The nanobody covered a surface of topoisomerase II from Gammaproteobacteria formed mainly by two helical stretches and the loops beside them, where aliphatic and aromatic side chains lay among polar groups. All structures and changes in binding described here came from prediction, and none was measured experimentally.

The target sequence was: MSQRIVVDIHLSAEEYLRYYRGEIKLVQATSVDGRRVRFPANVLQHVIGHDGIHGRYAIEFDGDGRFQSIKRVD

The starting nanobody was: EVQLVESGGGLVQPGGSLRLSCAASGGTVSLGVIGWFRQAPGKEREFVAAILVSIGLTAYADSVKGRFTISADNSKNTAYLQMNSLKPEDTAVYYCAKFRDFGYDDWGQGTLVTVSS

The two are predicted to dock like this:
């Protein structure tokens, strides 16, 4: 059974790159229902731009908790 | 699993330039995020530069900004580090590494760069 969370993400490109400098390994975000969620920084490589990430995103995981997809939602 | 091979190291005078290459082979179709690190004798390994290859987003250590440029060629599965205005303190073994889910887990064997008169 897949799981879907919707999170608001606001990261500058510079903040995101701290993960690839080795300073931080997980992204922490708050879902729209108030839960704190943590996921690997590489999930965001699919949606990051030169202005960072600013928006609401749906993230899907399979029944084993593996990342399946991420896309912007409004 | 990915194999990374660095090349391009050598002896160079202060103010000189070198270009390092990091060729990737094995279990991946893309470079993803590639980082360069270095370790001088008696010091801890330190971050030099990283690139998110899909969009060319780059980060540099403050000590190399303006002198080093990281780049990549996805068609060749190769990342590059152009090192200009080299200083004696840049002397180190340089490693490339590929970021996985939780950190840099794939590392090359290193290439030695010596900056000396």
């Amino acid at each position: 059974m897949s799981q879907r969370i919707v999170v608001d993400i606001h990261l500058s490109a510079e903040e995101y790159l701290r993960y690839y400098r080795g300073e931080i390994k997980l992204v922490q975000a708050t879902s729209v229902d108030g839960r704190r969620v943590r996921f690997p920084a590489n999930v965001l490589q699919h949606v990051i731009g030169h202005d960072g990430i600013h928006g609401r995103y749906a993230i899907e995981f399979d029944g084993d908790g593996r990342f399946q997809s991420i896309k912007r939602v409004d | 699993e990915v194999q990374l091979v660095e090349s391009g190291g050598g002896l160079v005078q202060p103010g000189g330039s070198l270009r390092l290459s990091c060729a990737a082979s094995g279990g991946t179709v893309s470079l993803g995020v590639i980082g360069w690190f270095r370790q001088a004798p008696g010091k801890e390994r330190e971050f030099v530069a990283a690139i998110l290859v899909s969009i060319g987003l780059t980060a540099y250590a403050d000590s190399v900004k303006g002198r080093f440029t990281i780049s990549a060629d996805n068609s060749k599965n190769t990342a590059y580090l152009q090192m200009n205005s080299l200083k004696p303190e840049d002397t180190a073994v340089y490693y490339c590494a590929k970021f996985r889910d939780f950190g840099y887990d794939d590392w090359g064997q290193g290439t030695l760069v010596t900056v000396s008169s």

Residues were numbered sequentially along each chain, not by an antibody convention. Each variant was compared with its parent, the best design up to that point.

The first variant combined I55N and L57T in CDR2. Ile55 had rested against the target's Ile48 and Gly49, with a backbone hydrogen bond to His50, while Leu57 had covered Ala13 and Leu17. The pair was predicted to be harmful and was dropped. No reliable pose emerged, but polar side chains plausibly suited this largely nonpolar patch poorly.

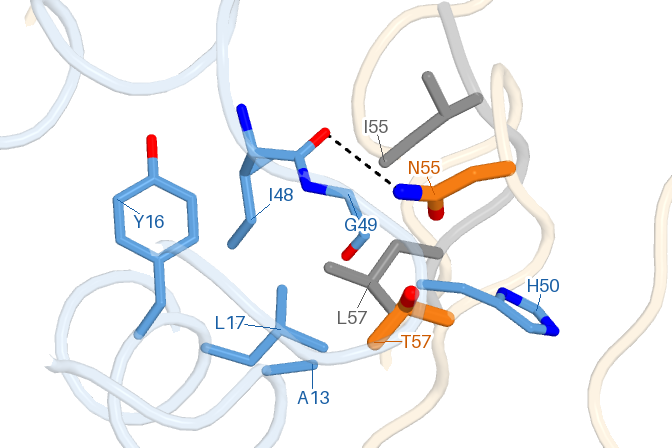
I55N and L57T near the target's Ala13, Leu17, Ile48 and His50, with old side chains gray, new ones orange and target residues blue. Throughout, dashed lines are the polar contacts of just the one model drawn; the discussion ignores those that don't recur across predictions.

G35R and Y104G came next. Gly35 in CDR1 had made no lasting contact, whereas Tyr104 in CDR3 had lain against the target's Tyr20 and hydrogen-bonded to its backbone. The modelled interaction got stronger, and this variant became the parent. Arg35 met Tyr20 and bonded to the backbone of Tyr20 and Gly22, apparently taking over the role of the tyrosine, since Gly104 made no stable contact. The pose shifted, separating the binder's Asp101 from Asn42 and its Phe102 from Pro40.

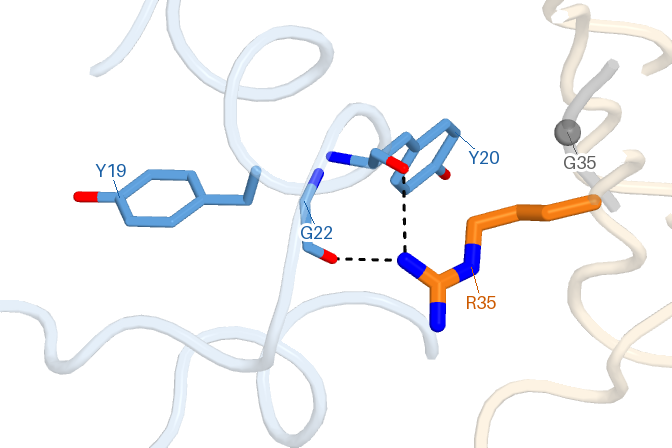
G35R beside the target's Tyr19, Tyr20 and Gly22.

L52M and R100S replaced a leucine that touched the target's Ile48 and an arginine whose backbone bonded to Asn42. Together they were expected to reduce affinity, so the parent was retained. The variant could not be placed with confidence, leaving the cause unexplained.

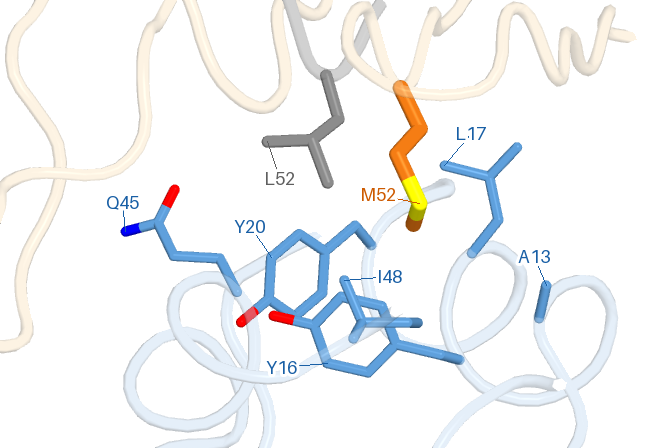
L52M with the target's Tyr16, Leu17, Tyr20 and Ile48.

In the variant carrying S54R and F99S, Ser54 had lacked a consistent partner and Phe99 had leaned on the target's Asn42. These substitutions were expected to enhance affinity and were carried forward. Arg54 reached His46 and hydrogen-bonded to the backbone of Gln45 and Ile48, while Ser99 only grazed Tyr20 and Asn42. The new bonds may have helped, as may the removal of a bulky ring beside a polar residue.

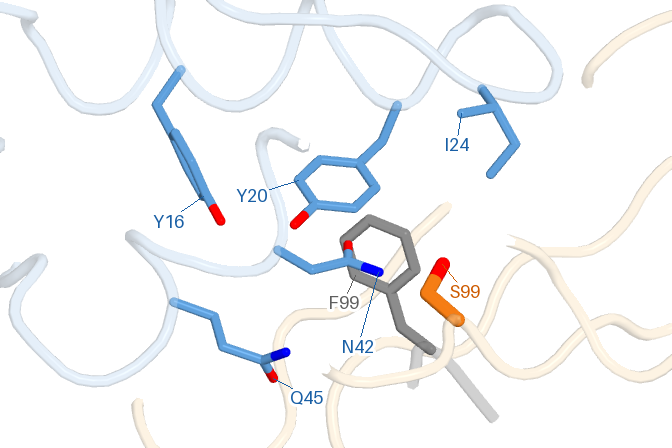
F99S near the target's Tyr20, Ile24 and Asn42.

R54A removed that arginine and was paired with F102Y, at a ring that lay against the target's Phe67. The combination was predicted to be harmless but no improvement, and the parent stood. Ala54 lost hold of the target, and Tyr102 stayed on Phe67. Elsewhere, the binder's Leu52 gained contact with Ile48 and its Asp101 lost a bond to Gln45. Either the bonds from Arg54 were dispensable or other changes offset their loss.

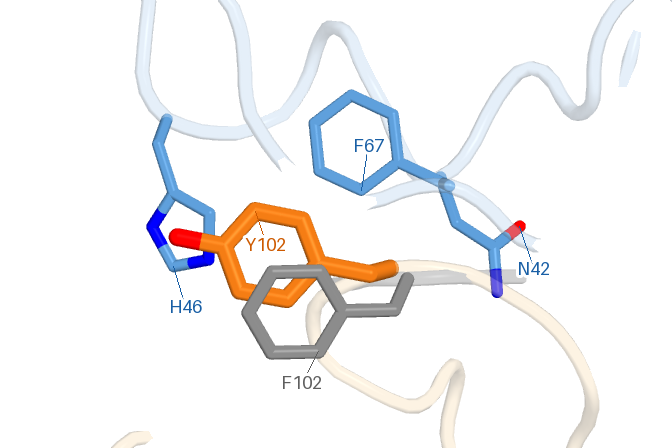
F102Y with the target's Asn42, His46 and Phe67, the old binder overlaid on the new pose.

R54S again gave up the arginine's contacts, this time alongside D101G, which removed the side chain bonded to the target's Gln45. The modelled interaction got weaker, and the variant was set aside. Ser54 had no regular partner, and Gly101 merely brushed Asn42. Because alanine had been tolerated at 54, losing the aspartate was the likelier cause, though it was not tested alone.

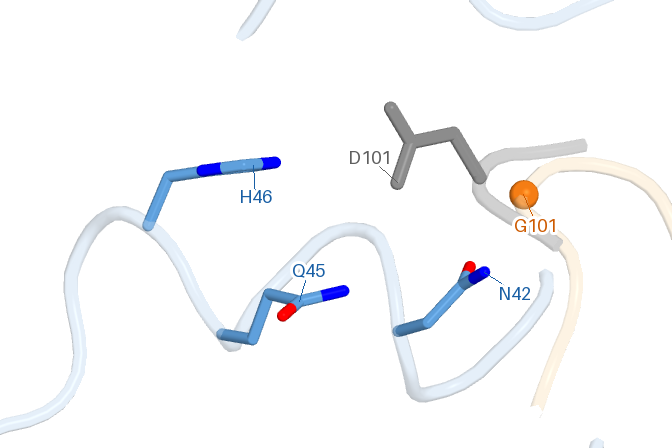
D101G beside the target's Asn42, Gln45 and His46.

F102M and G104S altered the ring on the target's Phe67 and a glycine that skimmed Asn42. Predicted affinity was essentially unchanged, and neither was kept. Met102 moved to Gly65 and Arg66, and Ser104 lightly touched Lys25. The binder's Asp101 now met Phe67, and the backbone of its Gly103 bonded to Lys25. CDR3 seemed able to exchange one set of contacts for another.

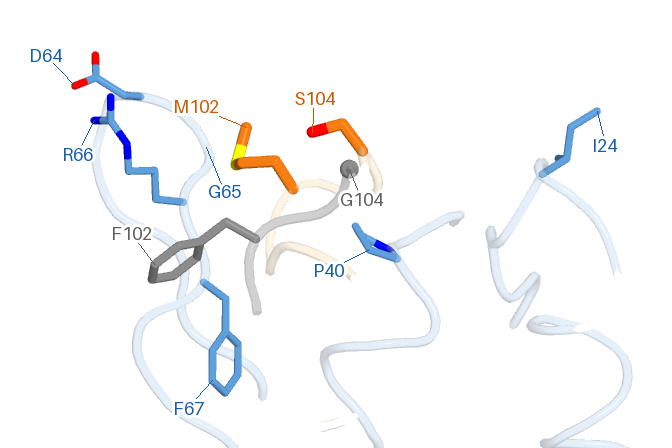
F102M and G104S with the target's Ile24, Gly65, Arg66 and Phe67.

L52Y was then combined with D101L. Leu52 had been only loosely in touch with the target's Tyr16, Gln45 and Ile48, and Asp101 had bonded to Gln45. This pair was expected to hurt severely and was discarded. No dependable pose was obtained, although tyrosine may have crowded its site, and leucine could not have reproduced the aspartate's hydrogen bond.

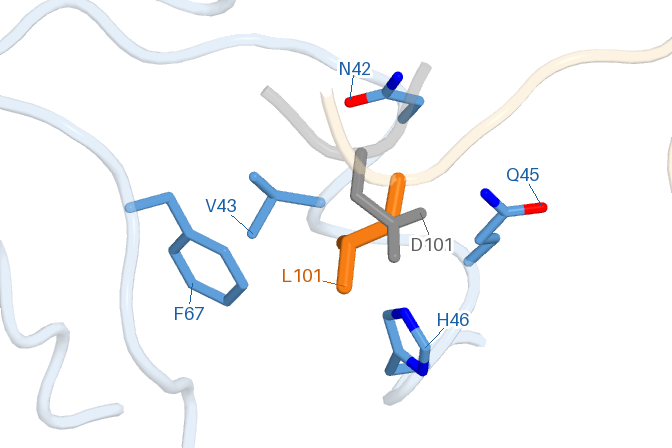
D101L near the target's Asn42, Gln45, His46 and Phe67.

The same loosely seated leucine was changed by L52I, together with F102Y at the ring facing the target's Phe67. The variant was predicted to be helpful and became the new parent. Ile52 nestled against Tyr16, Leu17 and Ile48, while Tyr102 lay along Arg66. The binder's Ser99 settled against Asn42 with a backbone hydrogen bond, and Asp101 also bonded to Asn42. Isoleucine's branching probably fitted the hydrophobic patch better, but the gain could not be assigned to one substitution.

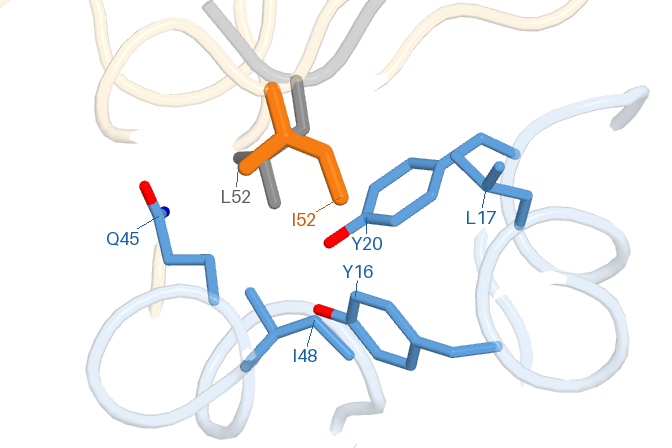
L52I among the target's Tyr16, Leu17, Tyr20 and Ile48.

R35G and Y102F restored two starting residues. Arg35 had bonded to the backbone of the target's Tyr20 and Gly22 and touched Tyr20 and Ile24, and Tyr102 had contacted Arg66. The modelled interaction got much weaker, so the parent remained. Gly35 no longer engaged the target, and Phe102 returned to Phe67. The binder lost the Tyr60 bond to Arg21 and the Ser99 contacts with Asn42, while its Arg100 and Gly103 gained backbone bonds to Gln45 and Asn42, respectively. Since phenylalanine had served at 102 in earlier parents, the missing arginine probably mattered more.

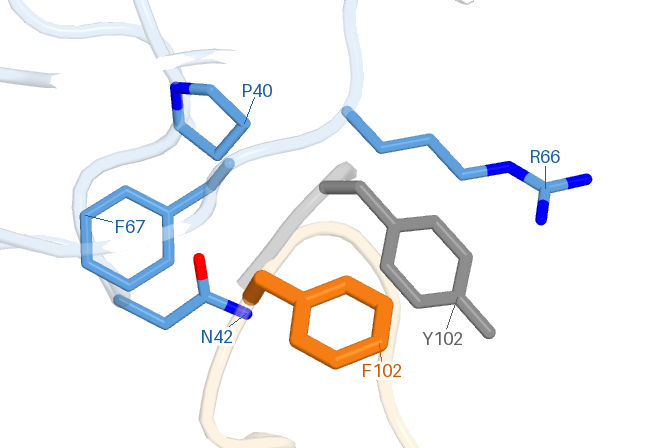
Y102F with the target's Pro40, Asn42, Arg66 and Phe67.

Y102Q and D105Y exchanged the tyrosine on the target's Arg66 and an aspartate at the fringe of Ile24. They were expected to reduce affinity and were not adopted. Gln102 kept Arg66 and bonded to the backbone of Phe67, and Tyr105 reached Lys25. However, hydrogen bonds from the binder's Arg35 to Gly22, Arg100 to Asn42 and Asp101 to Gln45 disappeared, suggesting that peripheral gains came at the expense of the centre.

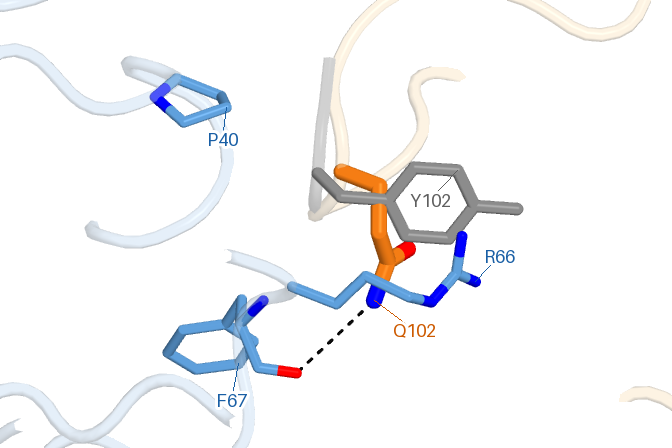
Y102Q beside the target's Pro40, Arg66 and Phe67.

Another variant joined A50E and S99G. Ala50 had only just reached the target's Tyr20, whereas Ser99 had touched Ile24 and Asn42 and bonded to the latter through its backbone. A large loss of affinity was predicted, and the variant was rejected. Without a trustworthy pose, one could only infer that glutamate brought charge into a tight space or that glycine loosened CDR3.

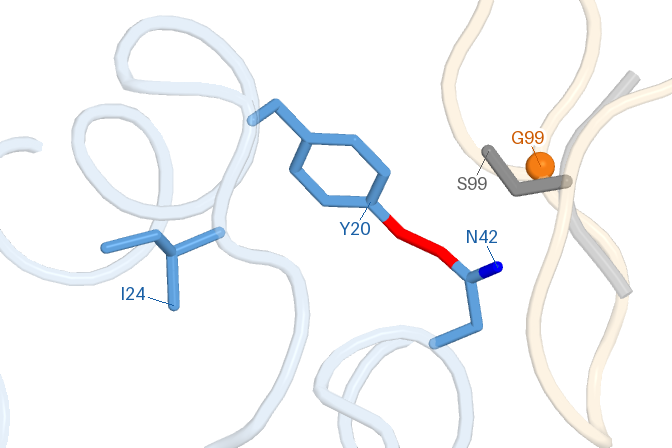
S99G near the target's Tyr20, Ile24 and Asn42.

S99I changed the same serine, accompanied by D101Q. In this parent, Asp101 had hydrogen-bonded to the target's Asn42, Gln45 and His46 and rested against His46 and Phe67. The substitutions were predicted to be harmful and were left behind. Ile99 touched Tyr20 and Asn42 without the backbone bond, and Gln101 engaged only Phe67, bonding to its backbone. Both larger side chains apparently fitted the polar network poorly.

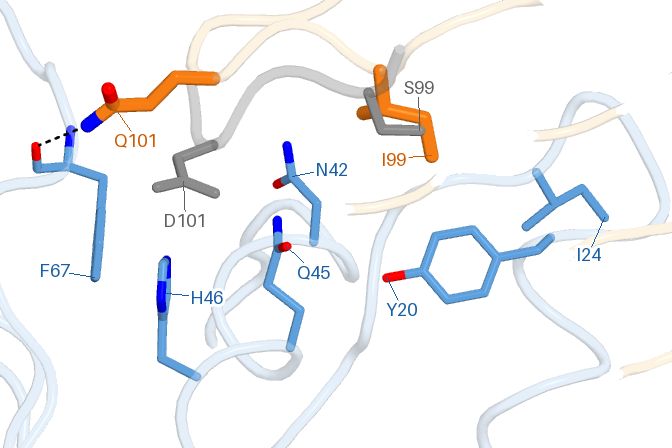
S99I and D101Q with the target's Tyr20, Asn42, Gln45, His46 and Phe67.

G32K and I55V replaced a glycine marginally touching the target's Gln45 and the isoleucine spanning Ile48, Gly49 and His50. Here the modelled interaction weakened, and the parent was kept. Lys32 only skirted Gln45 and His46, while Val55 retained the backbone bond to His50 but seemed too short to cover the loop. The binder's Ser99 and Asp101 lost their bonds to Asn42, and new contacts from Leu57, Arg100 and Tyr102 evidently did not compensate.

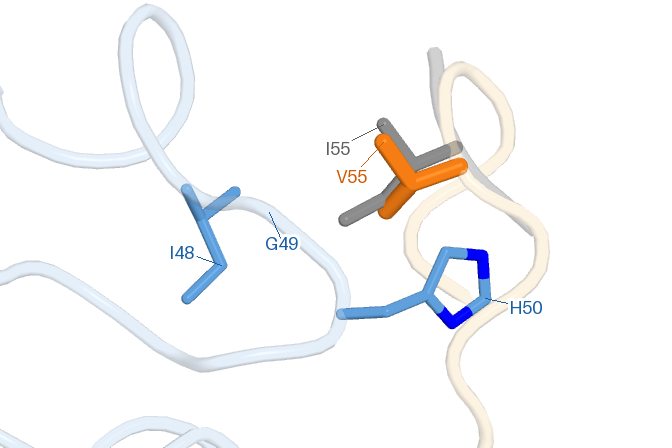
I55V beside the target's Ile48, Gly49 and His50.

L57I and S99V introduced β-branched residues where leucine had covered the target's Ala13 and Leu17 and serine had met Ile24 and Asn42. This was expected to hurt, and neither was retained. Ile57 kept Leu17 but traded Ala13 for His50. Val99 touched Tyr20 and Asn42 without the backbone bond, and the binder's Asp101 lost Asn42 and Phe67. The resemblance to Ile99 suggested that branching at 99 disturbed the loop.

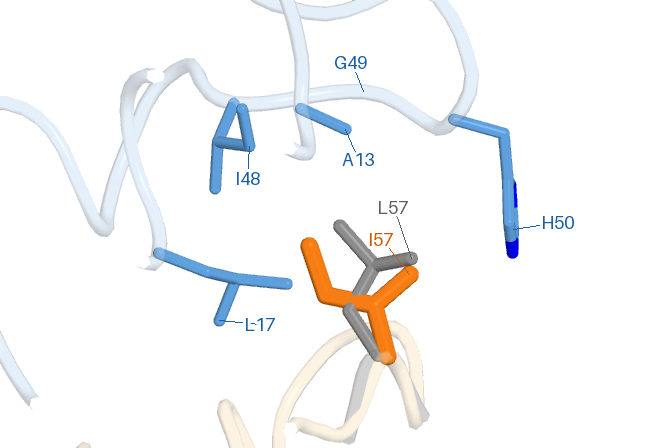
L57I with the target's Ala13, Leu17, Ile48 and His50.

R35S shortened the arginine that engaged the target's Tyr20, Gly22 and Ile24, while T58G removed a threonine in faint contact with Leu17. The pair was expected to reduce affinity sharply and was abandoned. Gly58 remained peripheral, Ser35 made no persistent contact, and the binder's Ser99 and Asp101 lost their bonds to Asn42. As with glycine at 35, the absence of the long side chain appeared to unsettle CDR3 as well.

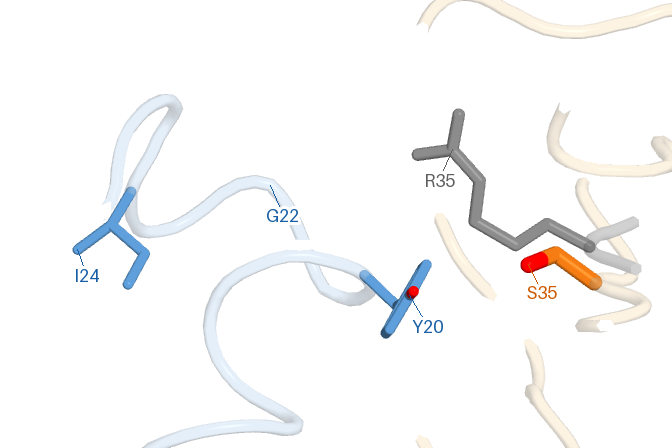
R35S near the target's Tyr20, Gly22 and Ile24.

I55A and R100Q changed the isoleucine lying over the target's Ile48, Gly49 and His50 and the arginine whose backbone bonded to Asn42. The prediction was for weaker binding, and the parent stayed. Both positions kept their backbone bonds, but Ala55 lost the nonpolar contacts, a plausible cause. The binder's Ser99 also sat less closely on Asn42, although Ile52, Leu57 and Tyr102 picked up contacts with Tyr20, Ile48 and Phe67, respectively.

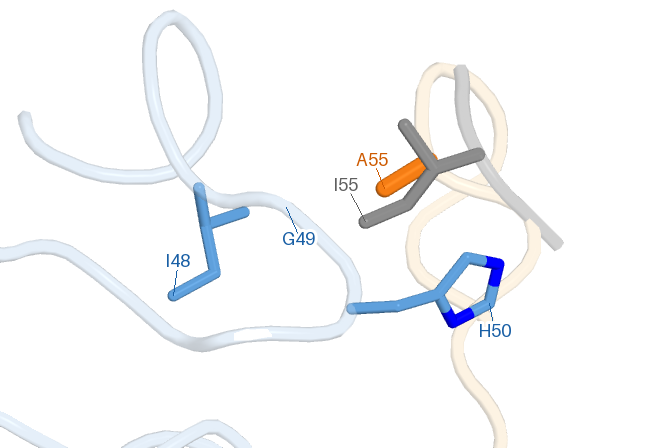
I55A beside the target's Ile48, Gly49 and His50.

The best design overall thus carried G35R, L52I, S54R, F99S, F102Y and Y104G. It was predicted to bind far more strongly than the starting nanobody, although confidence in its modelled interface was only moderate.

Its sequence was: EVQLVESGGGLVQPGGSLRLSCAASGGTVSLGVIRWFRQAPGKEREFVAAIIVRIGLTAYADSVKGRFTISADNSKNTAYLQMNSLKPEDTAVYYCAKSRDYGGDDWGQGTLVTVSS

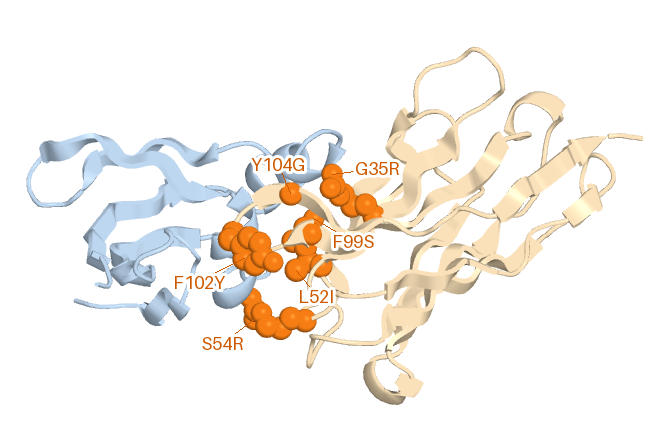
The final complex, with the target pale blue, the binder pale orange and side chains differing from the start as orange spheres.

Overall, the predictions favored a binder with arginine at 35, long enough to reach the target's Tyr20 and Gly22 backbone, and with Ile52, Ile55 and Leu57 covering the nonpolar surface from Ala13 and Leu17 across to Ile48. The binder's Val33 and Phe47 flanked Tyr20, and the backbone of its Tyr60 bonded to Arg21. In CDR3, the predictions favored a small serine at 99, the retained Arg100 and an aspartate at 101, which together engaged the target's Asn42, Gln45 and His46. Positions 54 and 102 appeared more tolerant, with arginine and tyrosine in the best design. Because substitutions were made in pairs, these preferences remained inferences. The changes to avoid were short residues at 35, smaller or polar residues at 55, glycine or β-branched residues at 99 and loss of Asp101, and, less certainly, charge at 50 or aromatic bulk at 52.